# Designing a minibinder against FlgB

The target is the flagellar basal body rod protein FlgB from Lysobacter.

Target sequence: MSSEITIDAVRLALGMQEMQARVASTNIANANRPGAQALRVNFSALQQSLGDIASGSGSGDMASELLDAEAALQSAGPIVSGLPINLDQEVGSMVIAGTRYQALGEALSRQFGLMRLAISGRS

Starting binder sequence: MEKLIEELEELYKRPGGFRPYQKNAVKALRKQKGGKDHKRPIKKIKKAIKEIEDLTEEVLEEIEEMEE

Co-folded model of the target and the binder:
Amino acid sequence: MSSEITIDAVRLALGMQEMQARVASTNIANANRPGAQALRVNFSALQQSLGDIASGSGSGDMASELLDAEAALQSAGPIVSGLPINLDQEVGSMVIAGTRYQALGEALSRQFGLMRLAISGRS
Amino acid sequence: MEKLIEELEELYKRPGGFRPYQKNAVKALRKQKGGKDHKRPIKKIKKAIKEIEDLTEEVLEEIEEMEE
């Protein structure tokens, strides 16, 4: 997988964790409201697209798959779930999103190191 | 690649990013009924804010090097 495709996929994954954090933050803020319903996001399509890109097993052009992944991110939500807010679950979701966001940043650091090596070899 | 690097830089520098959502969650937890019962979740989120802040500085430095 090329450096540009990897970085673009990580960018989309960072956006996914950011949306998850936004939704969790909103749910936590609303947890005291009687009858408040949890907001949710559905990342199933995005997660599949990113998995296909990472494995190189996608059936189409990688640029087209990245465009599809971008669209999937923008259509993931949030939606009103019809379920009550579980504060402990939402705090857990925020913590997990933070861990994943951290790991994605570390992956970017590693990718930039590889790109600096490749650039040095070219010049 | 230059446009992609600019998009990453924007994601990390923008005022409405991941860390503000973490900070808002801490504020909301402190306002909840029984606020001191949330000390452990607040501590976990605050630790993550610091870790992501440190990583953000590292990533932005690396982005700057790529632009040079």

All structures and all effects of sequence changes described here are computed predictions, not measurements.

1. Quick check on E62Q: predicted gain, loss, or wash? Result: Loss. In the binder's second helix, Glu62 hydrogen-bonds to target Ser109 and lies against target Phe112. Glutamine has a similar shape without the charge, so the charge may matter, but the variant cannot be placed reliably enough to show why. The starting design remains the running best.

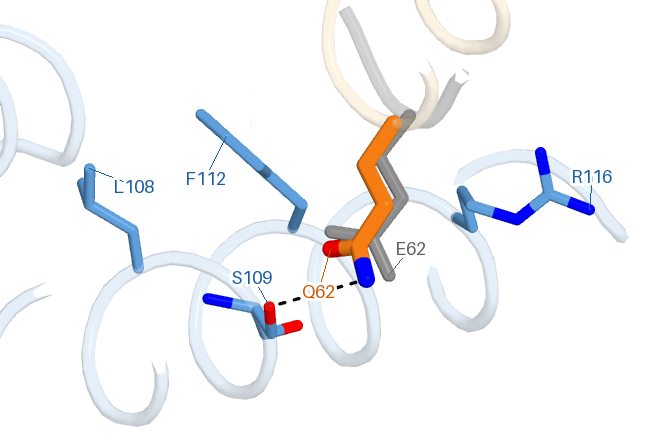
E62Q near target Ser109, Phe112 and Arg116, with the old side chain gray, the new one orange and target residues blue. Throughout, dashed lines are the polar contacts of just the one model drawn; only those that persist from model to model count as bonds in the text.

2. Is the A25H + Q32L variant expected to keep, gain or lose binding? Result: Likely to lose binding. In the binder's first helix, Ala25 rests on target Ser25, while Gln32 hydrogen-bonds to target Asn32 and the backbone of target Ile28. Histidine may crowd the first site, and leucine's side chain cannot form those bonds. No dependable complex emerges, and neither swap can be blamed alone. Both are dropped.

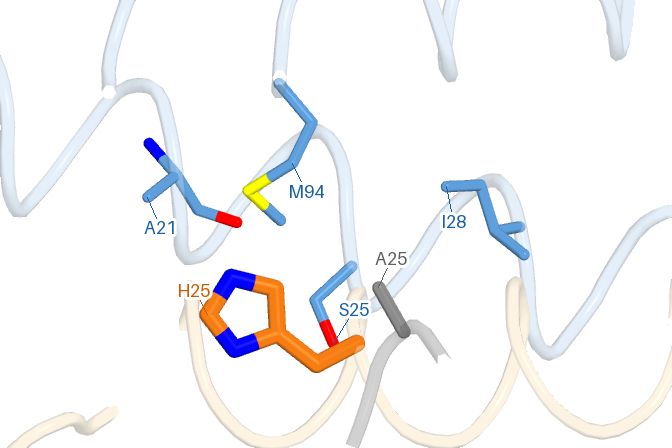
A25H laid onto the earlier design's pose, near target Ala21, Ser25, Ile28 and Met94.

3. How would binding shift if the binder took on A25T? Result: It would likely weaken. Threonine adds a branch and a hydroxyl where binder Ala25 meets target Ser25. The variant's placement is uncertain, but the loss suggests little spare room there, and alanine stays.

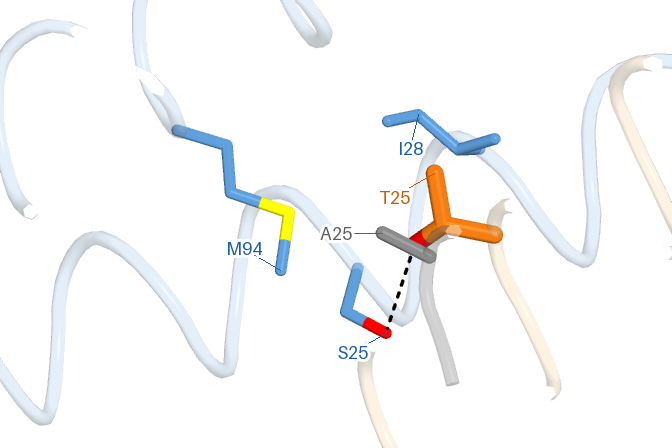
A25T beside target Ser25, Ile28 and Met94.

4. Does I45E + E62R reduce predicted binding? Result: Yes, it reduces it. Binder Ile45 makes a nonpolar contact with target Met94, a setting that usually disfavors a charge. Arginine at binder position 62 reverses the charge beside target Ser109 and Phe112, not far from target Arg116. Either change could hurt, and there is no trustworthy structure to decide between them. Neither is kept.

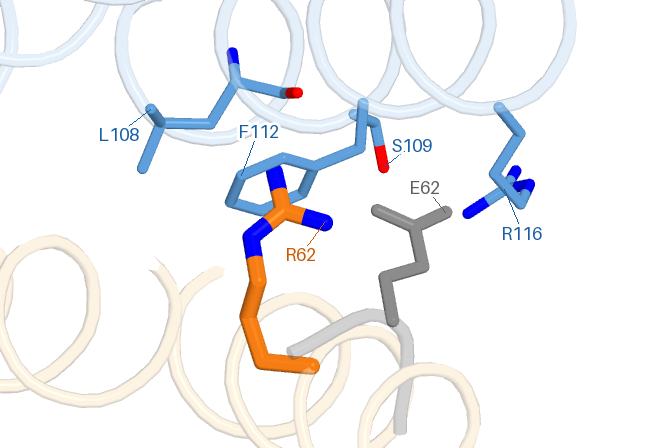
E62R laid onto the earlier design's pose, near target Ser109, Phe112 and Arg116.

5. Tighter or looser binding after Y21W? Result: Looser, by prediction. Binder Tyr21 lies across target Glu18, Ala21 and Arg22, and its backbone hydrogen-bonds to target Ser25. Tryptophan is also aromatic, but its double ring may fit this patch poorly. The variant finds no clear binding position and is set aside.

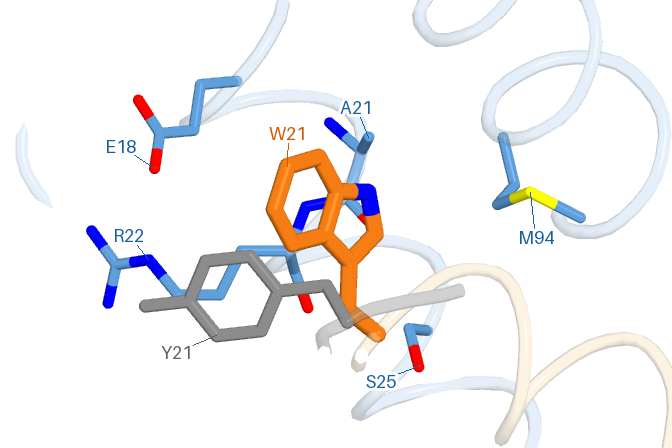
Y21W among target Glu18, Ala21, Arg22 and Ser25.

6. Quick check on Y21I: predicted gain, loss, or wash? Result: Loss. Isoleucine puts a short, branched group in place of the ring lying along target Ala21 and Arg22, and the docking becomes uncertain. With both a larger and a smaller residue faring worse, tyrosine's particular shape or hydroxyl may be what counts. Binder Tyr21 stays.

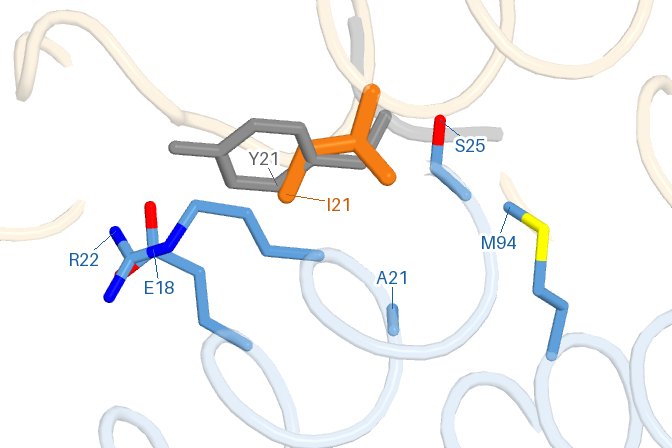
Y21I among target Glu18, Ala21, Arg22 and Ser25.

7. Should the A25Y variant be expected to keep, gain or lose binding? Result: Likely to lose binding. A large ring replaces the methyl group facing target Ser25, and the new contacts cannot be read reliably. Histidine, threonine and tyrosine are all bigger than alanine, which suggests that the helices pass too closely here for them. The swap is discarded.

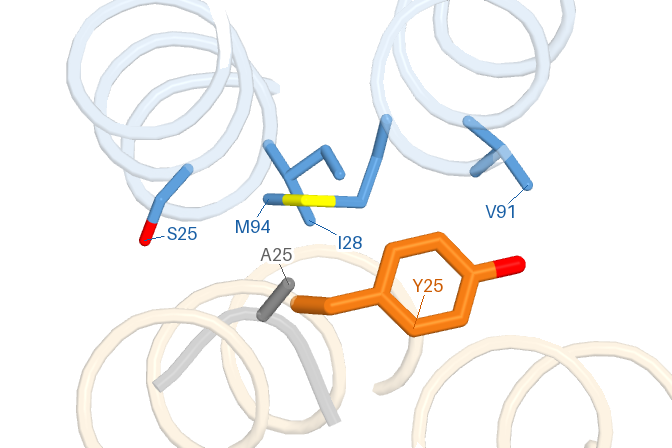
A25Y laid onto the earlier design's pose, near target Ser25, Ile28, Val91 and Met94.

8. How would binding shift with E65D? Result: It would likely weaken. Near the binder's C-terminus, Glu65 forms a salt bridge with target Arg116. Aspartate keeps the charge but is one carbon shorter, so it may fall short of its partner, although no reliable structure confirms this. Glutamate is retained.

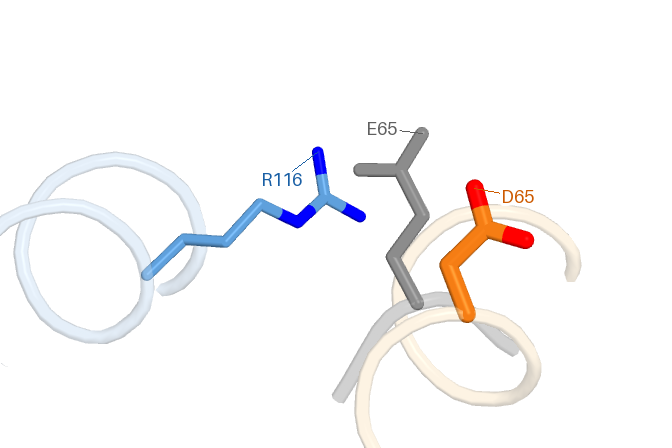
E65D beside target Arg116.

9. Does H38E reduce predicted binding? Result: Yes, it does. Early in the binder's second helix, His38 leans on target Leu87. A carboxylate is plausibly a poorer neighbor for leucine than a ring is, and target Asp88 may repel it. The variant has no well-defined fit and is dropped.

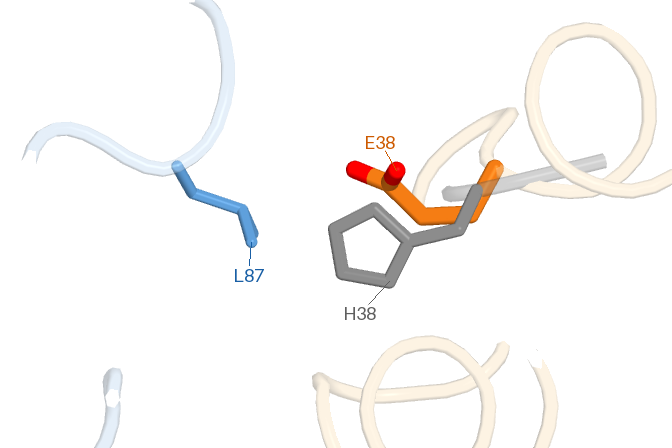
H38E beside target Leu87.

10. Tighter or looser binding after G17S? Result: Probably looser. Binder Gly17 only grazes target Glu18, and the serine variant cannot be positioned with confidence. The contacts do not explain this loss. The starting design is still the running best.

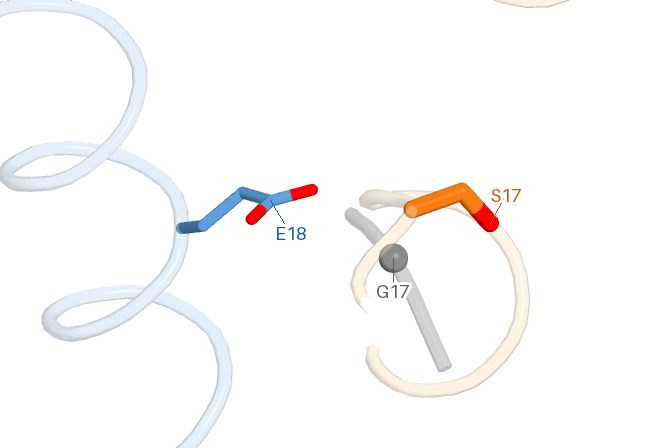
G17S beside target Glu18.

11. Quick check on P41Y: predicted gain, loss, or wash? Result: Gain. Binder Pro41 touches only target Val91, whereas tyrosine covers target Leu87, Asp88 and Val91 and hydrogen-bonds to Asp88. A ring with a polar tip seems well suited to this mixed patch, and removing proline may also steady the second helix. The binder's N-terminus gives up some contact with target Glu4 and Ile7. P41Y enters the running best.

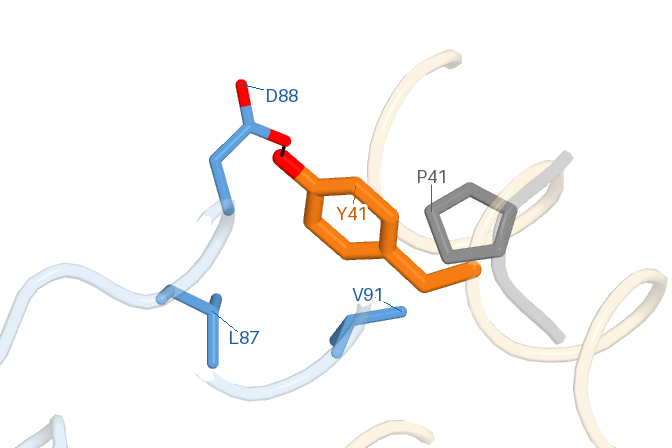
P41Y with target Leu87, Asp88 and Val91.

12. Is the L29F variant expected to keep, gain or lose binding? Result: Likely to lose binding, by a large margin. Binder Leu29 touches target Ile28 and Leu87, bridging two target helices. Phenylalanine is also hydrophobic, so its bulk and rigid shape are the likelier trouble. No convincing complex forms in the prediction, and leucine stays.

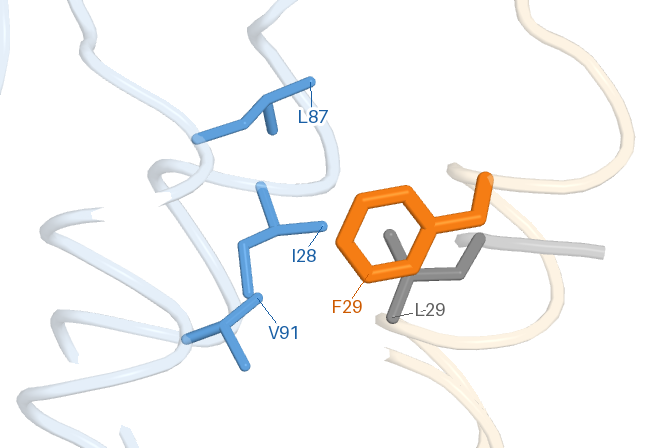
L29F with target Ile28, Leu87 and Val91.

13. How would binding shift if the binder took on F18M + M66F? Result: It would probably strengthen. Binder Met18 keeps the phenylalanine's target partners: Gln17, Glu18, Ala21, Ala97, Gly98 and Tyr101. Binder Met66 touches only target Arg116 in the running best, while Phe66 also reaches target Phe112, Met115 and Ile119. That wider nonpolar contact could explain the gain, but neither swap is tested alone. Both are carried forward.

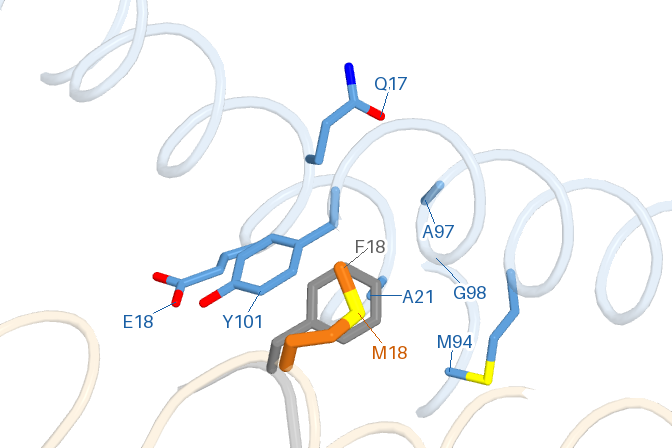
F18M among target Gln17, Glu18, Ala21, Ala97, Gly98 and Tyr101.

14. Does P15L + M18F reduce predicted binding? Result: No, it increases it. Binder Pro15 has no lasting contact, whereas Leu15 meets target Tyr101 and is better suited to a helix. Binder position 18 returns to phenylalanine, keeping its partners except target Gln17. The leucine is a plausible contributor, though the effects of the two swaps cannot be separated. Both enter the running best, alongside P41Y and M66F.

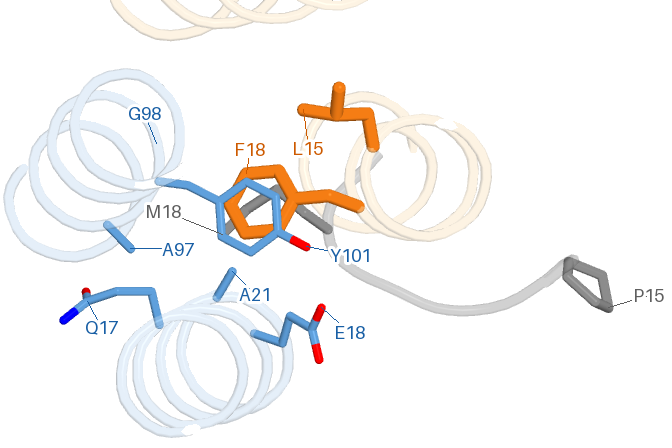
P15L and M18F near target Glu18, Ala21, Ala97, Gly98 and Tyr101.

15. Tighter or looser binding after F18W? Result: Much looser, by prediction. Binder Phe18 spans target Glu18, Ala21, Ala97, Gly98 and Tyr101, but tryptophan retains only Ala21. Binder Tyr41 also loses its hydrogen bond to target Asp88, and binder Ile52 leaves target Tyr101 and Gln102. A site that accepts phenylalanine or methionine seems too small for tryptophan, which may shift the whole binder. The swap is dropped.

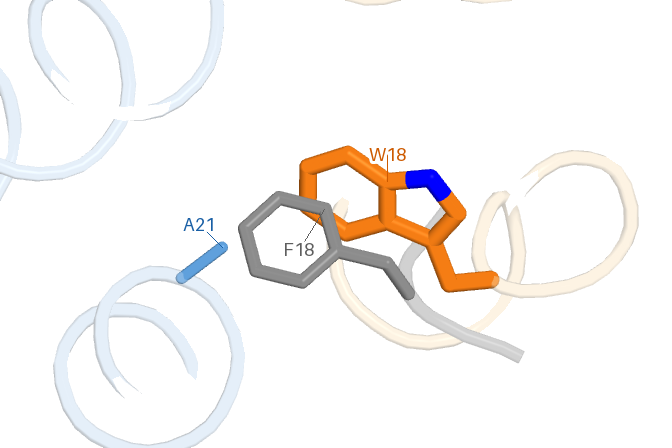
F18W beside target Ala21, with the old binder laid onto the new pose.

16. Quick check on Y21T + L29F: predicted gain, loss, or wash? Result: A large loss. Threonine removes the ring lying on target Ala21 and Arg22, while phenylalanine adds bulk by target Ile28 and Leu87. The variant has no credible placement. L29F alone is very costly in round 12 and may be enough here, leaving threonine's share unknown. Neither swap is kept.

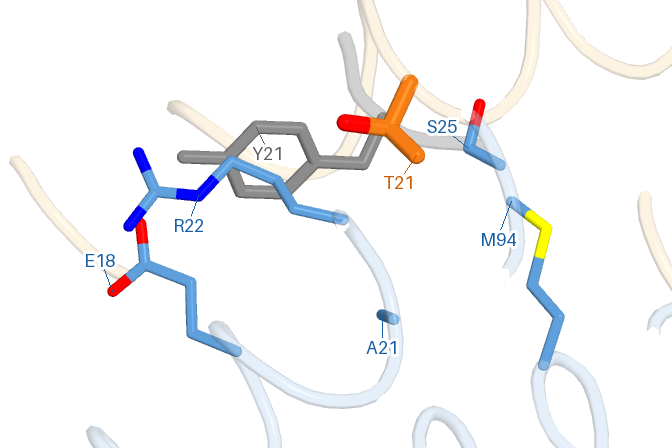
Y21T among target Glu18, Ala21, Arg22 and Ser25.

17. Should the L8V + E51K variant be expected to keep, gain or lose binding? Result: Likely to keep it. Valine at binder position 8 still reaches target Phe112, as leucine does. Binder Glu51 only skims target Thr99 and Gln102, and lysine settles against Gln102 with no evident net benefit. Both positions appear to tolerate these changes, and the running best stands.

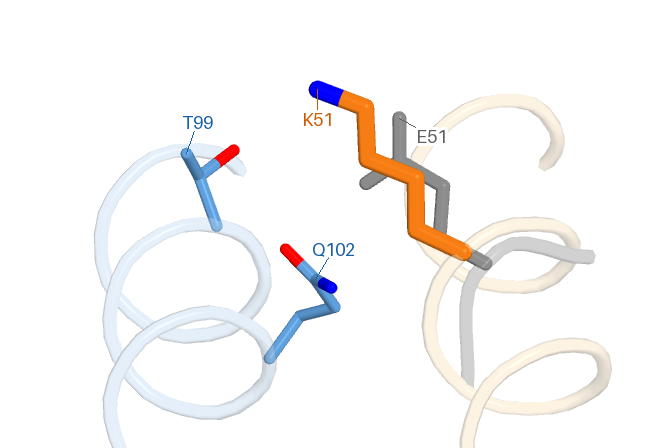
E51K beside target Thr99 and Gln102.

18. How would binding shift with R40K + A48V? Result: It would probably not shift. Binder Arg40 has a salt bridge to target Asp88 that lysine does not maintain. Meanwhile, valine reaches target Val95 and Gly98, where binder Ala48 makes no consistent contact. A loss and a gain may cancel, or both may be minor. The pair is not adopted.

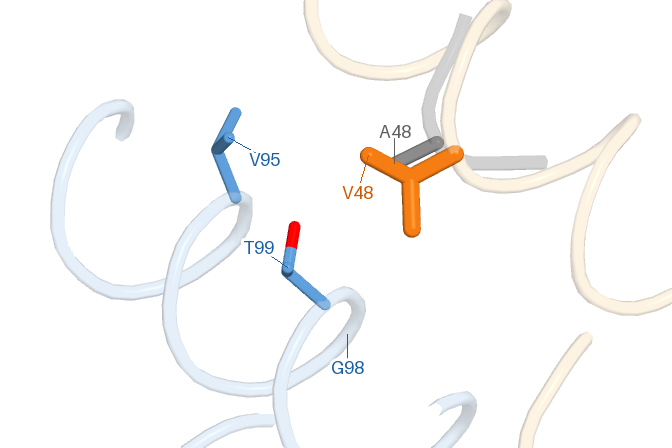
A48V with target Val95, Gly98 and Thr99.

19. Does L8V + F66L reduce predicted binding? Result: No, binding holds. Binder Val8 again preserves the contact with target Phe112. In the running best, binder Phe66 now touches only target Arg116, and leucine does the same, which suggests that the ring is not essential. The running best is unchanged.

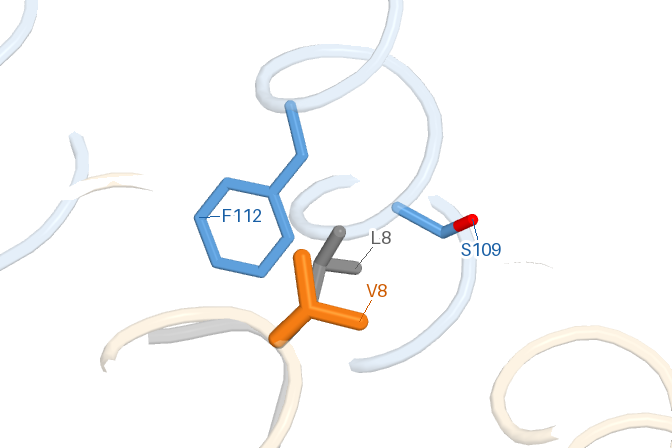
L8V beside target Ser109 and Phe112.

The best design overall comes from round 14. It differs from the start by P15L + P41Y + M66F, is predicted to bind far better, and has a confidently modelled interface.

Final sequence: MEKLIEELEELYKRLGGFRPYQKNAVKALRKQKGGKDHKRYIKKIKKAIKEIEDLTEEVLEEIEEFEE

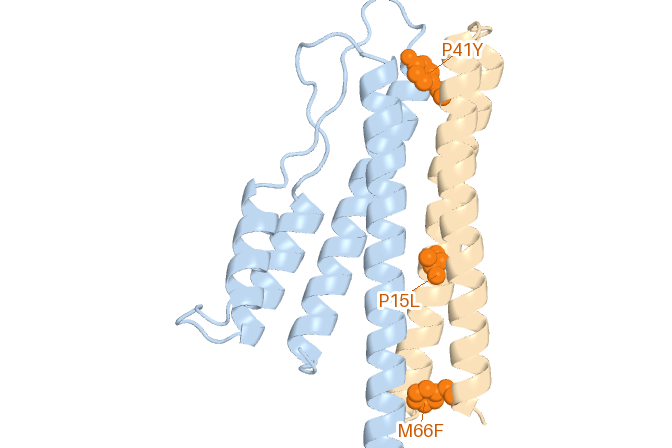
The final complex, with the target pale blue, the binder pale orange and the side chains changed by P15L + P41Y + M66F as orange spheres.

The predictions favor a binder whose two helices lay well-fitted, mostly nonpolar side chains along FlgB's helices. At the center, binder position 18 takes phenylalanine or methionine between target Ala21 and Tyr101. Binder Tyr21 covers target Ala21 and Arg22, binder Leu29 bridges target Ile28 and Leu87, and binder Ile45 meets target Val91 and Met94. The clearest single gain is tyrosine at position 41, which combines nonpolar contact with a hydrogen bond to target Asp88. Leucine at 15 and phenylalanine or leucine at 66 also appear suitable, though the evidence comes from paired swaps.

Around this core, the predictions favor keeping binder Gly17, Ala25, His38 and Glu62, along with Glu65 for its salt bridge to target Arg116. Binder Gln32 supplies a hydrogen bond to the target backbone, but is never tested alone. Binder positions 8, 40, 48 and 51 look more forgiving. The changes to avoid are tryptophan at 18, phenylalanine at 29, anything larger than alanine at 25, replacing Tyr21, and shortening or neutralizing the glutamates at 65 and 62, respectively.